User: Here is the target, a Myxococcus protein containing an MXAN-0049 immunity domain: MSRRMGGKGVTDCLRNTLGYLFVSARFRQVLESSAGVDIEYLPIRLINHKGRREPGEFFVANVLGALDCMDMRRSEYEPSALRKGEVFGLRKLELDMSRIEPSRNLFRLTTMPRLIIARWELVQAMELAGLAGVSVSPVGTPVDL

And here is the starting design, a 74-residue minibinder: MLYIINVRGGDGTVSFRDLDTDEEIDEDEFAAIMATPGQMPADEAEIDEDGNIRVITIIKTDADGNEYEATQED

Predicted complex (target, then binder):
């Protein structure tokens, strides 16, 4: 009785310690229809822990560019000593909505470029598509990033 | 309303490897490749038993899509 998506391991969003967005073809289709921005998709083959290729198509979804939209007064963070203008740790993220185009549903932050921010319209599309293994945390809630 | 997509997981360092030399690629070098549109740096990723990315193997290519061996100051 194992479903590939309900079993172990491979979902529509593959986790990693570096914050890159690894997606299935299903997630890519949602992004293409609902992110409101152009994304570079880099094809990648997945090799499982038994040395076998996982069936299906997978990609790194490379969101080019980043927005300078972090509200530094309301956010809780540690400044980076190594990268000027970036933050090292983040406990609470707040955003300046006036710096975000209304049609942009997906973007990264200049202050923490490995964070990927989605607008509710995109999150709703992800839920309607039934993507597995994709989760989100509301901006403005406590985090440890 | 806005959300952070939760992409972090696993318990180890993601390694980047050059396909031809089997040598580890520096994370900063990989990030620079990813920041350059039109490059196709990744070819394979190995995943662990829980589905987390462990190793990314790349083949460096020029902006025209021609493959290069990773032979220089990389």
């Amino acid at each position: 009785m194992s479903r590939r998506m309900g079993g172990k391991g491979v979902t529509d969003c593959l986790r990693n310690t570096l914050g890159y967005l690894f997606v299935s073809a299903r997630f890519r289709q949602v992004l293409e229809s609902s992110a409101g921005v152009d994304i570079e998709y880099l094809p990648i083959r997945l090799i499982n822990h038994k040395g076998r290729r996982e069936p299906g198509e997978f990609f790194v979804a490379n969101v080019l560019g980043a927005l300078d939209c972090m509200d530094m007064r309301r956010s809780e963070y540690e400044p980076s000593a190594l990268r000027k203008g970036e933050v090292f740790g983040l406990r609470k993220l707040e955003l300046d909505m006036s710096r975000i185009e209304p049609s942009r549903n997906l973007f990264r932050l200049t202050t923490m470029p490995r964070l990927i921010i989605a607008r509710w319209e995109l999150v709703q599309a992800m839920e309607l598509a039934g993507l597995a293994g994709v989760s989100v945390s509301p901006v403005g809630t406590p985090v440890d990033l | 309303m806005l959300y952070i997509i939760n992409v972090r997981g696993g318990d180890g360092t993601v390694s980047f490897r050059d396909l031809d030399t089997d040598e580890e690629i520096d994370e900063d070098e990989f990030a620079a490749i990813m920041a350059t549109p039109g490059q196709m740096p990744a070819d394979e990723a190995e995943i662990d038993e829980d589905g987390n990315i462990r190793v990314i193997t790349i083949i460096k290519t020029d902006a025209d899509g021609n493959e290069y061996e990773a032979t220089q100051e990389d």

Where do they meet?

Model: The binder's first strand pairs with target I116, A118 and S137, and its first helix lies by target L18 and Y20. Its fourth strand runs along target R45 to H49. All structures and binding outcomes here are computed, with no measurements behind them. Each round changes the binder and is compared with the reference, the best design so far.

User: Does F to L at position 30, with A to L at 45, gain affinity?

Model: No, predicted affinity falls. In the reference, binder F30 rests against target Y20, while binder A45 touches target I44 within the paired strands. The variant has no reliable pose, so either a lost aromatic contact or crowding at 45 could be responsible.

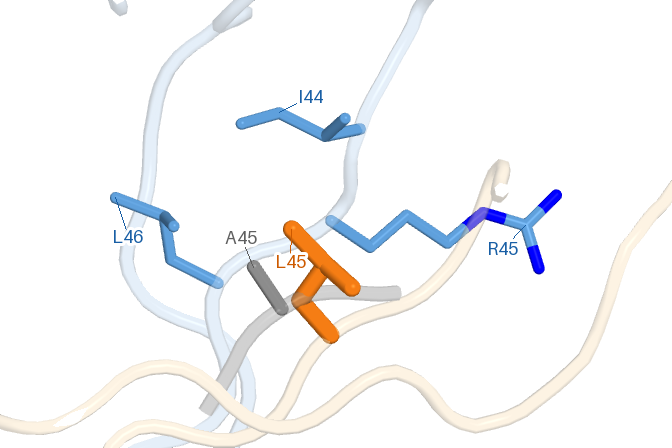
A to L at binder position 45 near target I44, R45 and L46, with the old side chain gray, the new one orange and target residues blue. These views use one predicted model apiece and draw its polar contacts as dashes; the text counts only contacts that most of the models share.

User: What's the verdict on I to N at position 47 and I to G at 56?

Model: Unfavourable, with weaker predicted binding. Binder I47 makes backbone hydrogen bonds to target I47 and H49 and touches target N48, while binder I56 covers target F22. Both changes remove hydrophobic surface, which may explain why the variant cannot be placed with confidence.

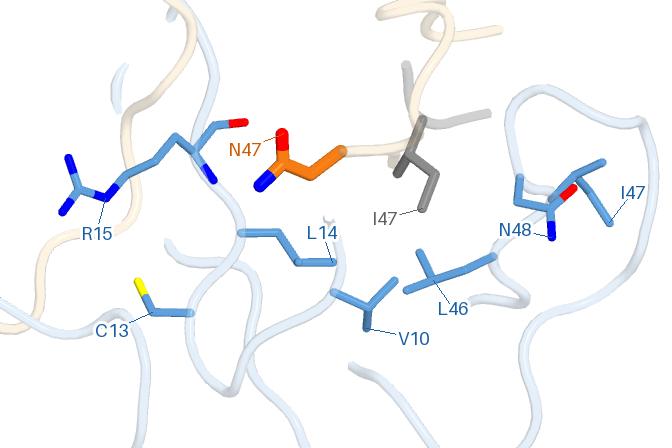
I to N at binder position 47, laid onto the earlier pose near target L14, L46, I47 and N48.

User: Briefly: Y to L at position 3, I to W at 53, and binding?

Model: The pair is predicted to impair it. Binder Y3 spreads over target W120, V123 and V136 to P138, and binder I53 nestles against target L14, N16 and F22. Tryptophan may be too large there, but with no dependable pose, neither change can be singled out.

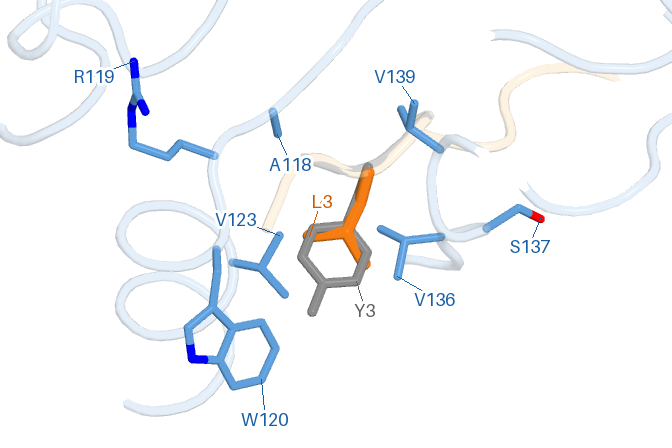
Y to L at binder position 3, near target W120, V123, V136 and S137.

User: Do L to E at position 2 and I to V at 5 impair binding?

Model: No, predicted binding is left about intact. Binder E2 keeps the leucine's contacts with target L95, M97 and V139, loses target I117 and forms a salt bridge with target R119, which may compensate. The shorter binder V5 still touches target I116 but no longer reaches target A118. The starting design remains the reference.

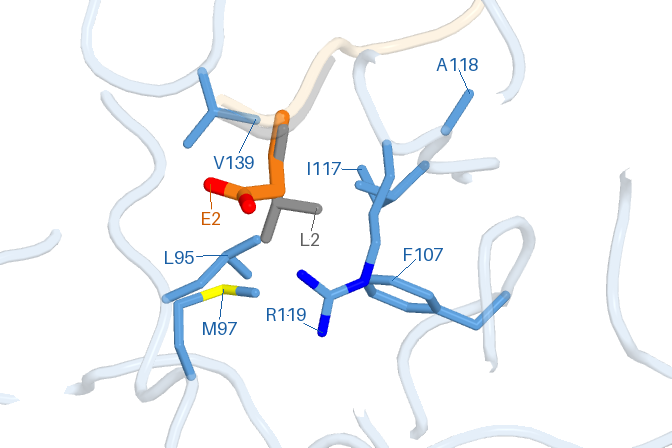
L to E at binder position 2, near target L95, M97, R119 and V139.

User: What follows from Y to K at position 3 and M to A at 34?

Model: Decline, as predicted. Lysine puts a charge where binder Y3 meets a largely nonpolar patch. Alanine removes most of binder M34, which reaches target Y20, L42, V60 and N62. Either could matter, and the modelled placement is too uncertain to say which.

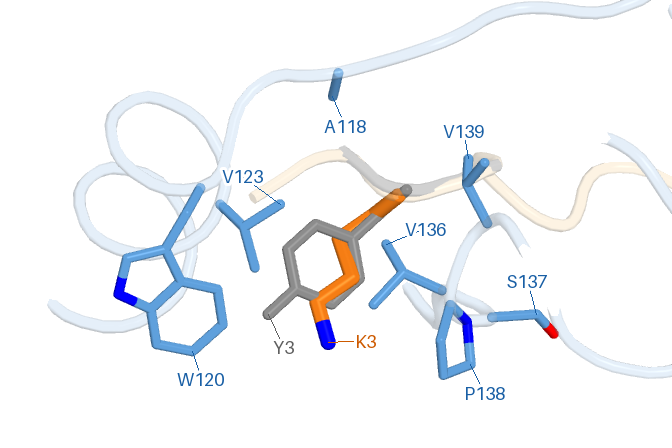
Y to K at binder position 3, near target W120, V123, V136 and P138.

User: Is Q to V at position 39, with I to R at 47, a gain in affinity?

Model: No, predicted affinity is about unchanged, though the pose shifts. Binder position 39 loses its faint contact with target E40 and L42. Binder R47 gives up the strand pairing and only grazes target L42 and P43. New contacts from binder V7 to target Y20 and L21 may offset the losses. Neither change is kept.

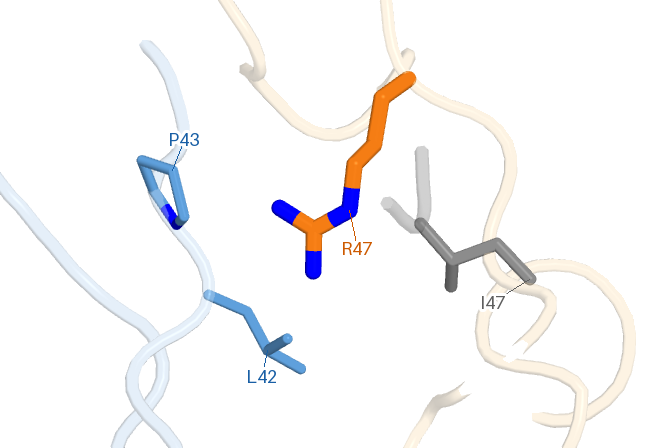
I to R at binder position 47 near target L42 and P43, with the old binder laid onto the new pose.

User: What's the verdict on I to V at position 5 and E to K at 27?

Model: Neutral, with similar predicted binding, so the reference stands. Binder V5 again holds target I116 and lets go of target A118. Binder K27 loses the glutamate's salt bridge to target R114 and most of its contact with target L18. Tolerating a charge reversal suggests that this bridge contributes little.

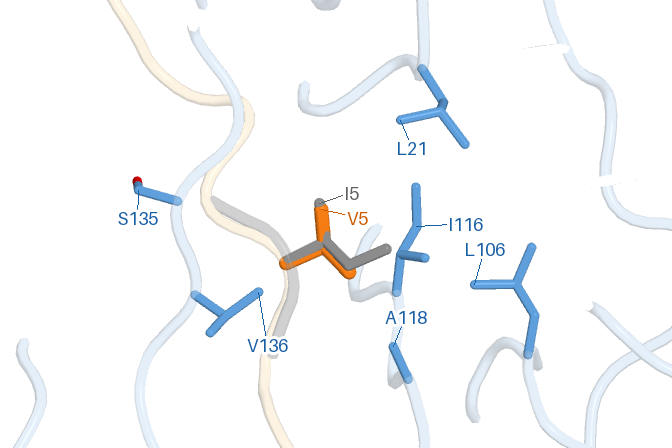
I to V at binder position 5, near target L21, I116 and A118.

User: Briefly: Y to Q at position 3, D to Q at 50, and binding?

Model: No appreciable effect is predicted, and neither is adopted. Binder Q3 keeps the backbone bond to target A118 and contacts with target W120, V123 and V136, while losing target S137 and P138. Binder position 50 just brushes target G9 either way. The ring at 3 therefore seems dispensable, so its loss alone is a poor explanation for the earlier declines.

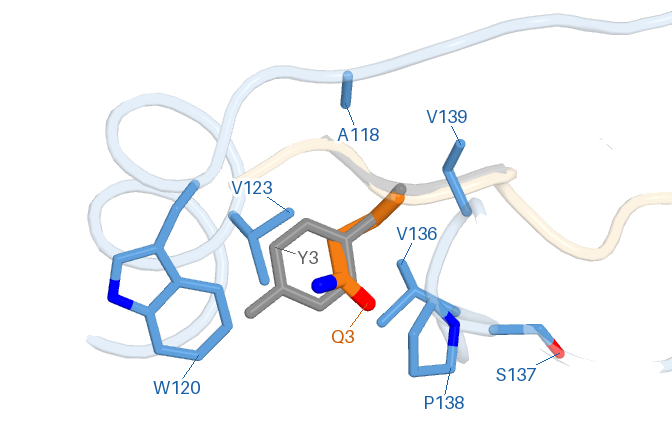
Y to Q at binder position 3, near target A118, W120, V123 and V136.

User: Do G to A at position 12 and V to L at 14 impair binding?

Model: No, modelled binding stays about level and the reference stays put. Binder L14 leans on target L18 as the valine does. Binder G12 and G9 lose their backbone bonds to target T17, suggesting some slack in this loop.

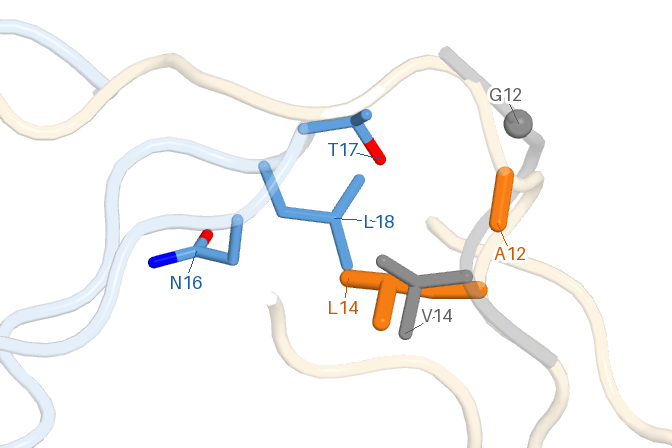
V to L at binder position 14 and G to A at 12, near target N16, T17 and L18.

User: What is the binding consequence of I to Y at position 4 and E to D at 49?

Model: None of note is predicted. Binder I4 touches target L93 and L145. Tyrosine keeps L93, drops L145, reaches target L115, I117 and V143, among others, and hydrogen-bonds to the backbone of target G140 and T141. Binder D49 adds a hydrogen bond to target H49. Binder L2 loses target L95, however, and the extra contacts bring no net gain, so both changes are set aside.

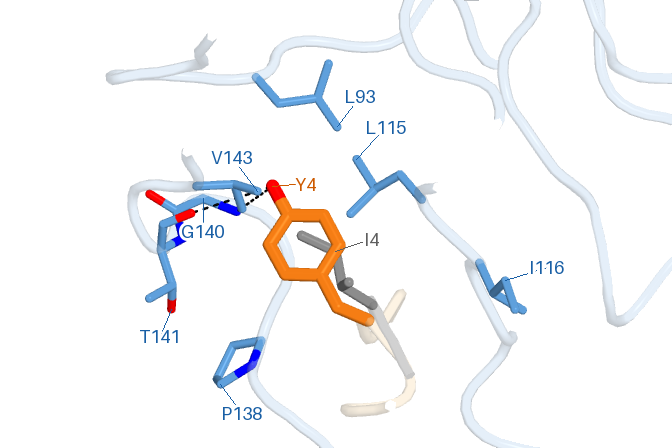
I to Y at binder position 4, near target L93, L115, G140, T141 and V143.

User: Does E to Q at position 27, with D to E at 43, gain affinity?

Model: Yes, predicted affinity improves, and this becomes the reference. Binder Q27 stays against target L18 without the salt bridge to target R114. Binder E43 retains the aspartate's backbone bond and salt bridge to target R45, and its longer side chain also lies along that arginine. The closer fit may help, but neither change is tested alone.

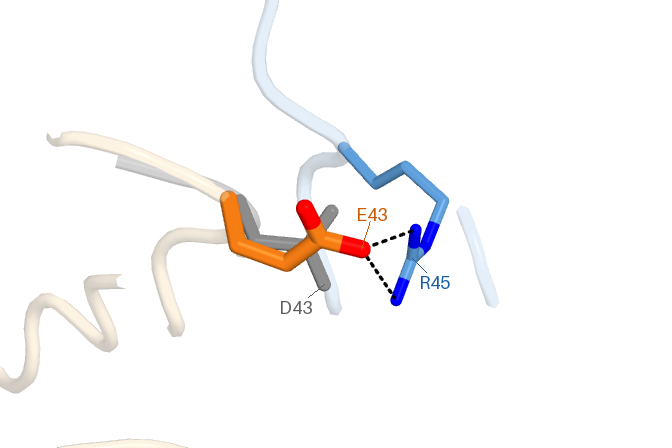
D to E at binder position 43, beside target R45.

User: What's the verdict on V to I at position 14 and E to L at 46?

Model: Unfavourable: predicted binding weakens relative to the new reference. There, binder V14 touches target L18 and binder E46 only skims target I47. The variant yields no trustworthy pose. Leucine at 14 is tolerated in an earlier round, so added size alone seems an unlikely cause.

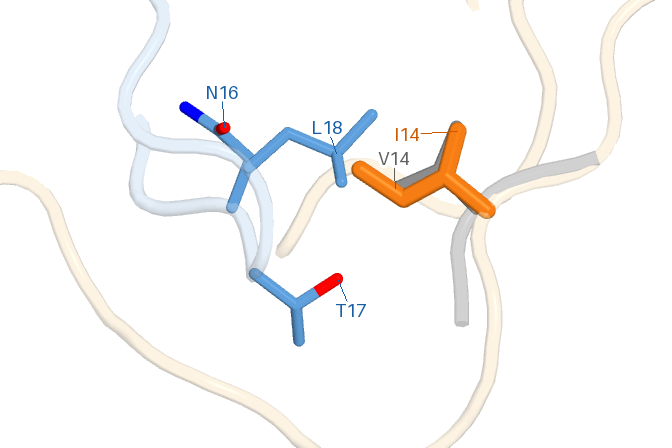
V to I at binder position 14, near target N16, T17 and L18.

User: Briefly: E to L at position 46, I to V at 47, and binding?

Model: They impair it in the prediction. Binder L46 now sits against target I47, and binder V47 keeps its backbone bonds and its contact with target N48 while adding target L46. These contacts don't explain the decline. Leucine at 46 is common to both weaker variants, which makes it a suspect without proving anything.

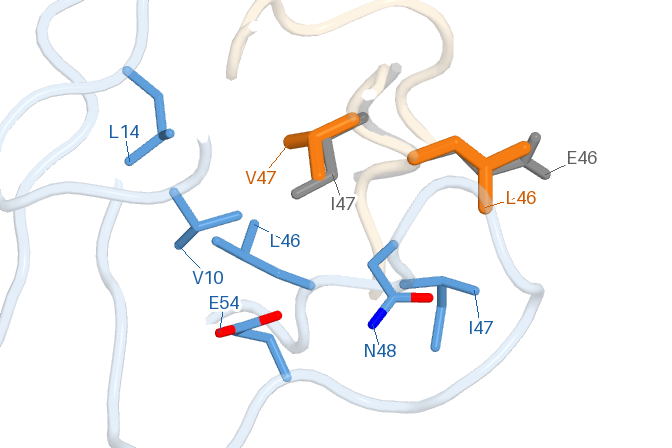
I to V at binder position 47 and E to L at 46, near target L46, I47 and N48.

User: Do F to M at position 30 and E to M at 49 impair binding?

Model: Yes, predicted binding is severely impaired, and no convincing pose emerges. Binder F30 loses the ring that meets target Y20, and binder E49 loses its acid beside target H49. Both replacements of F30 accompany declines, hinting that the ring matters, though each comes with a second change.

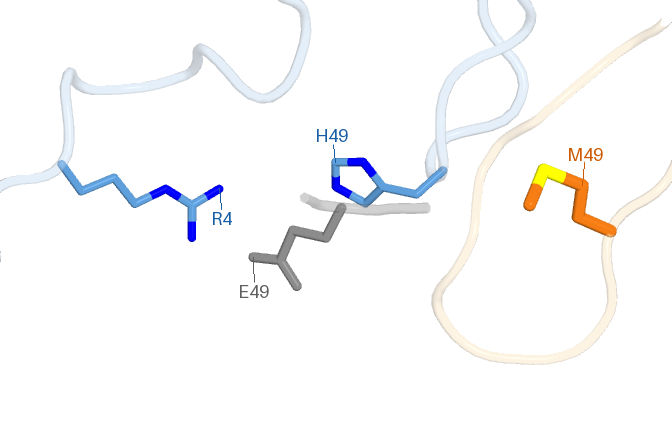
E to M at binder position 49, laid onto the earlier pose near target R4 and H49.

User: What comes of M to Q at position 1 and G to H at 12?

Model: Decline, predicted to be steep. In the reference, binder M1 bonds to target W120 and binder G12 to target T17, both through their own backbones. The variant's position is unresolved. Histidine may crowd a loop that accepts alanine, but the change at 1 cannot be excluded.

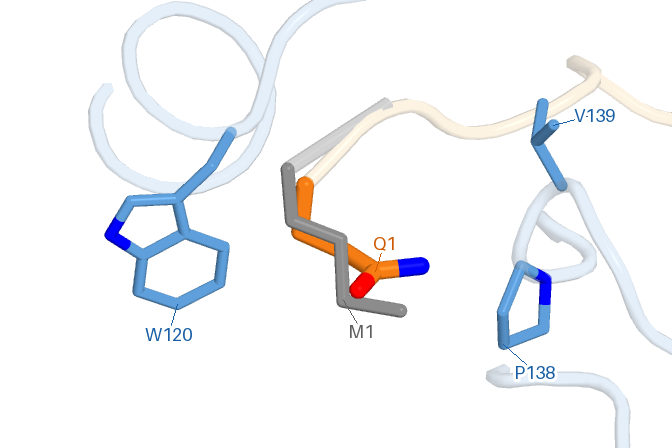
M to Q at binder position 1, near target W120, P138 and V139.

User: Does E to I at position 46, with T to V at 71, gain affinity?

Model: Yes, predicted affinity rises greatly, making this the reference. Binder I46 only skims target I47, as the glutamate does, and binder V71 gains just a faint contact with target L18. Elsewhere, binder V7 gains target Y20 and L21, binder R8 bonds to target T17, and binder M34 leaves target Y20, L42 and V60.

The changed residues' own contacts don't account for the gain. Isoleucine and valine branch next to the backbone and suit strands, so they may steady the binder's fold. That would also fit leucine, which branches farther out, faring differently at 46.

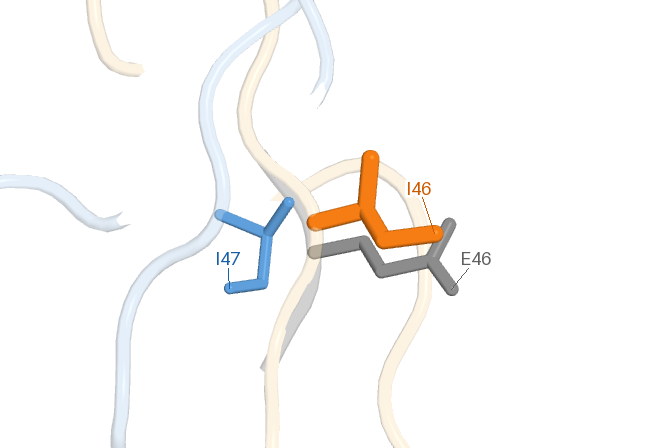
E to I at binder position 46, beside target I47.

User: What's the verdict on I to W at position 5 and I to K at 47?

Model: Unfavourable, with far weaker predicted binding and no credible pose. Binder I5 pairs with target I116 and touches target A118, where tryptophan may not fit. Binder I47 sits in the other strand pairing, which lysine could disturb, although the earlier variant with arginine there holds level in a shifted pose.

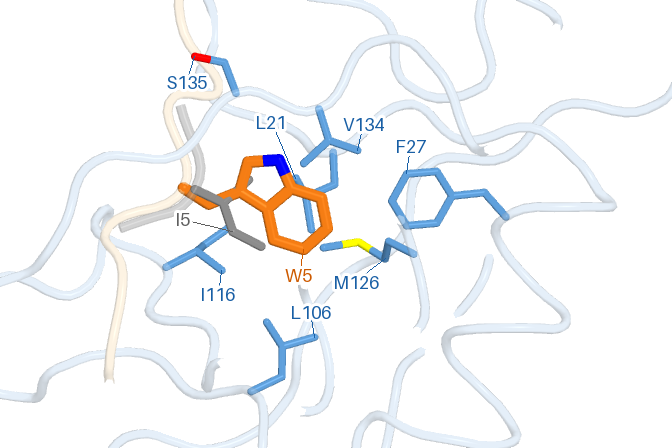
I to W at binder position 5, near target L21, F27, L106 and I116.

User: Which design comes out best, and what does this target want?

Model: The best carries E to Q at position 27, D to E at 43, E to I at 46 and T to V at 71. It has a confidently modelled interface and far better predicted binding than the start.

Its sequence is: MLYIINVRGGDGTVSFRDLDTDEEIDQDEFAAIMATPGQMPAEEAIIDEDGNIRVITIIKTDADGNEYEAVQED

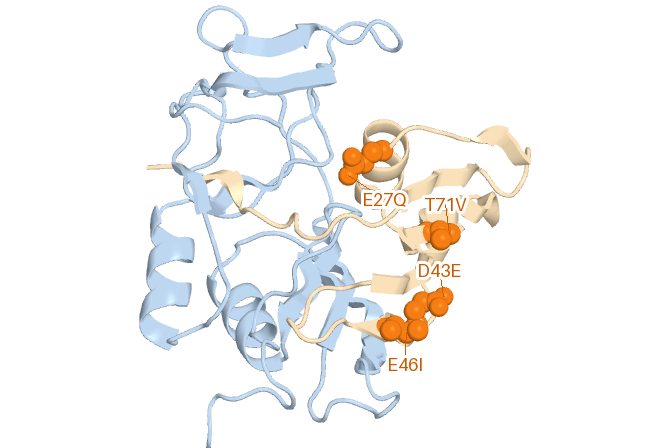
The whole final complex, with the target pale blue, the binder pale orange and side chains that differ from the start as orange spheres.

The predictions favor backbone pairing at both sites: binder positions 1 to 6 with the strands around target A118 and S137, and binder 43 to 47 with target P43 to H49. In the first, position 2 accepts leucine or glutamate, 3 tyrosine or glutamine, 4 isoleucine or tyrosine, and 5 isoleucine or valine.

They favor keeping hydrophobic binder residues over the target's nonpolar patches: V7 and F30 at target Y20, V14 at target L18, and I53 and I56 at target F22. The best design also has neutral glutamine at 27, acids at 43 and 44 near target R45, isoleucine at 47, and strand-friendly branched residues at 46 and 71.

They argue against bulk at binder positions 5, 12, 45 and 53, leucine at 46, and stripping the side chains at 30, 34 and 56. Because every change comes paired with another, each of these cautions is an inference.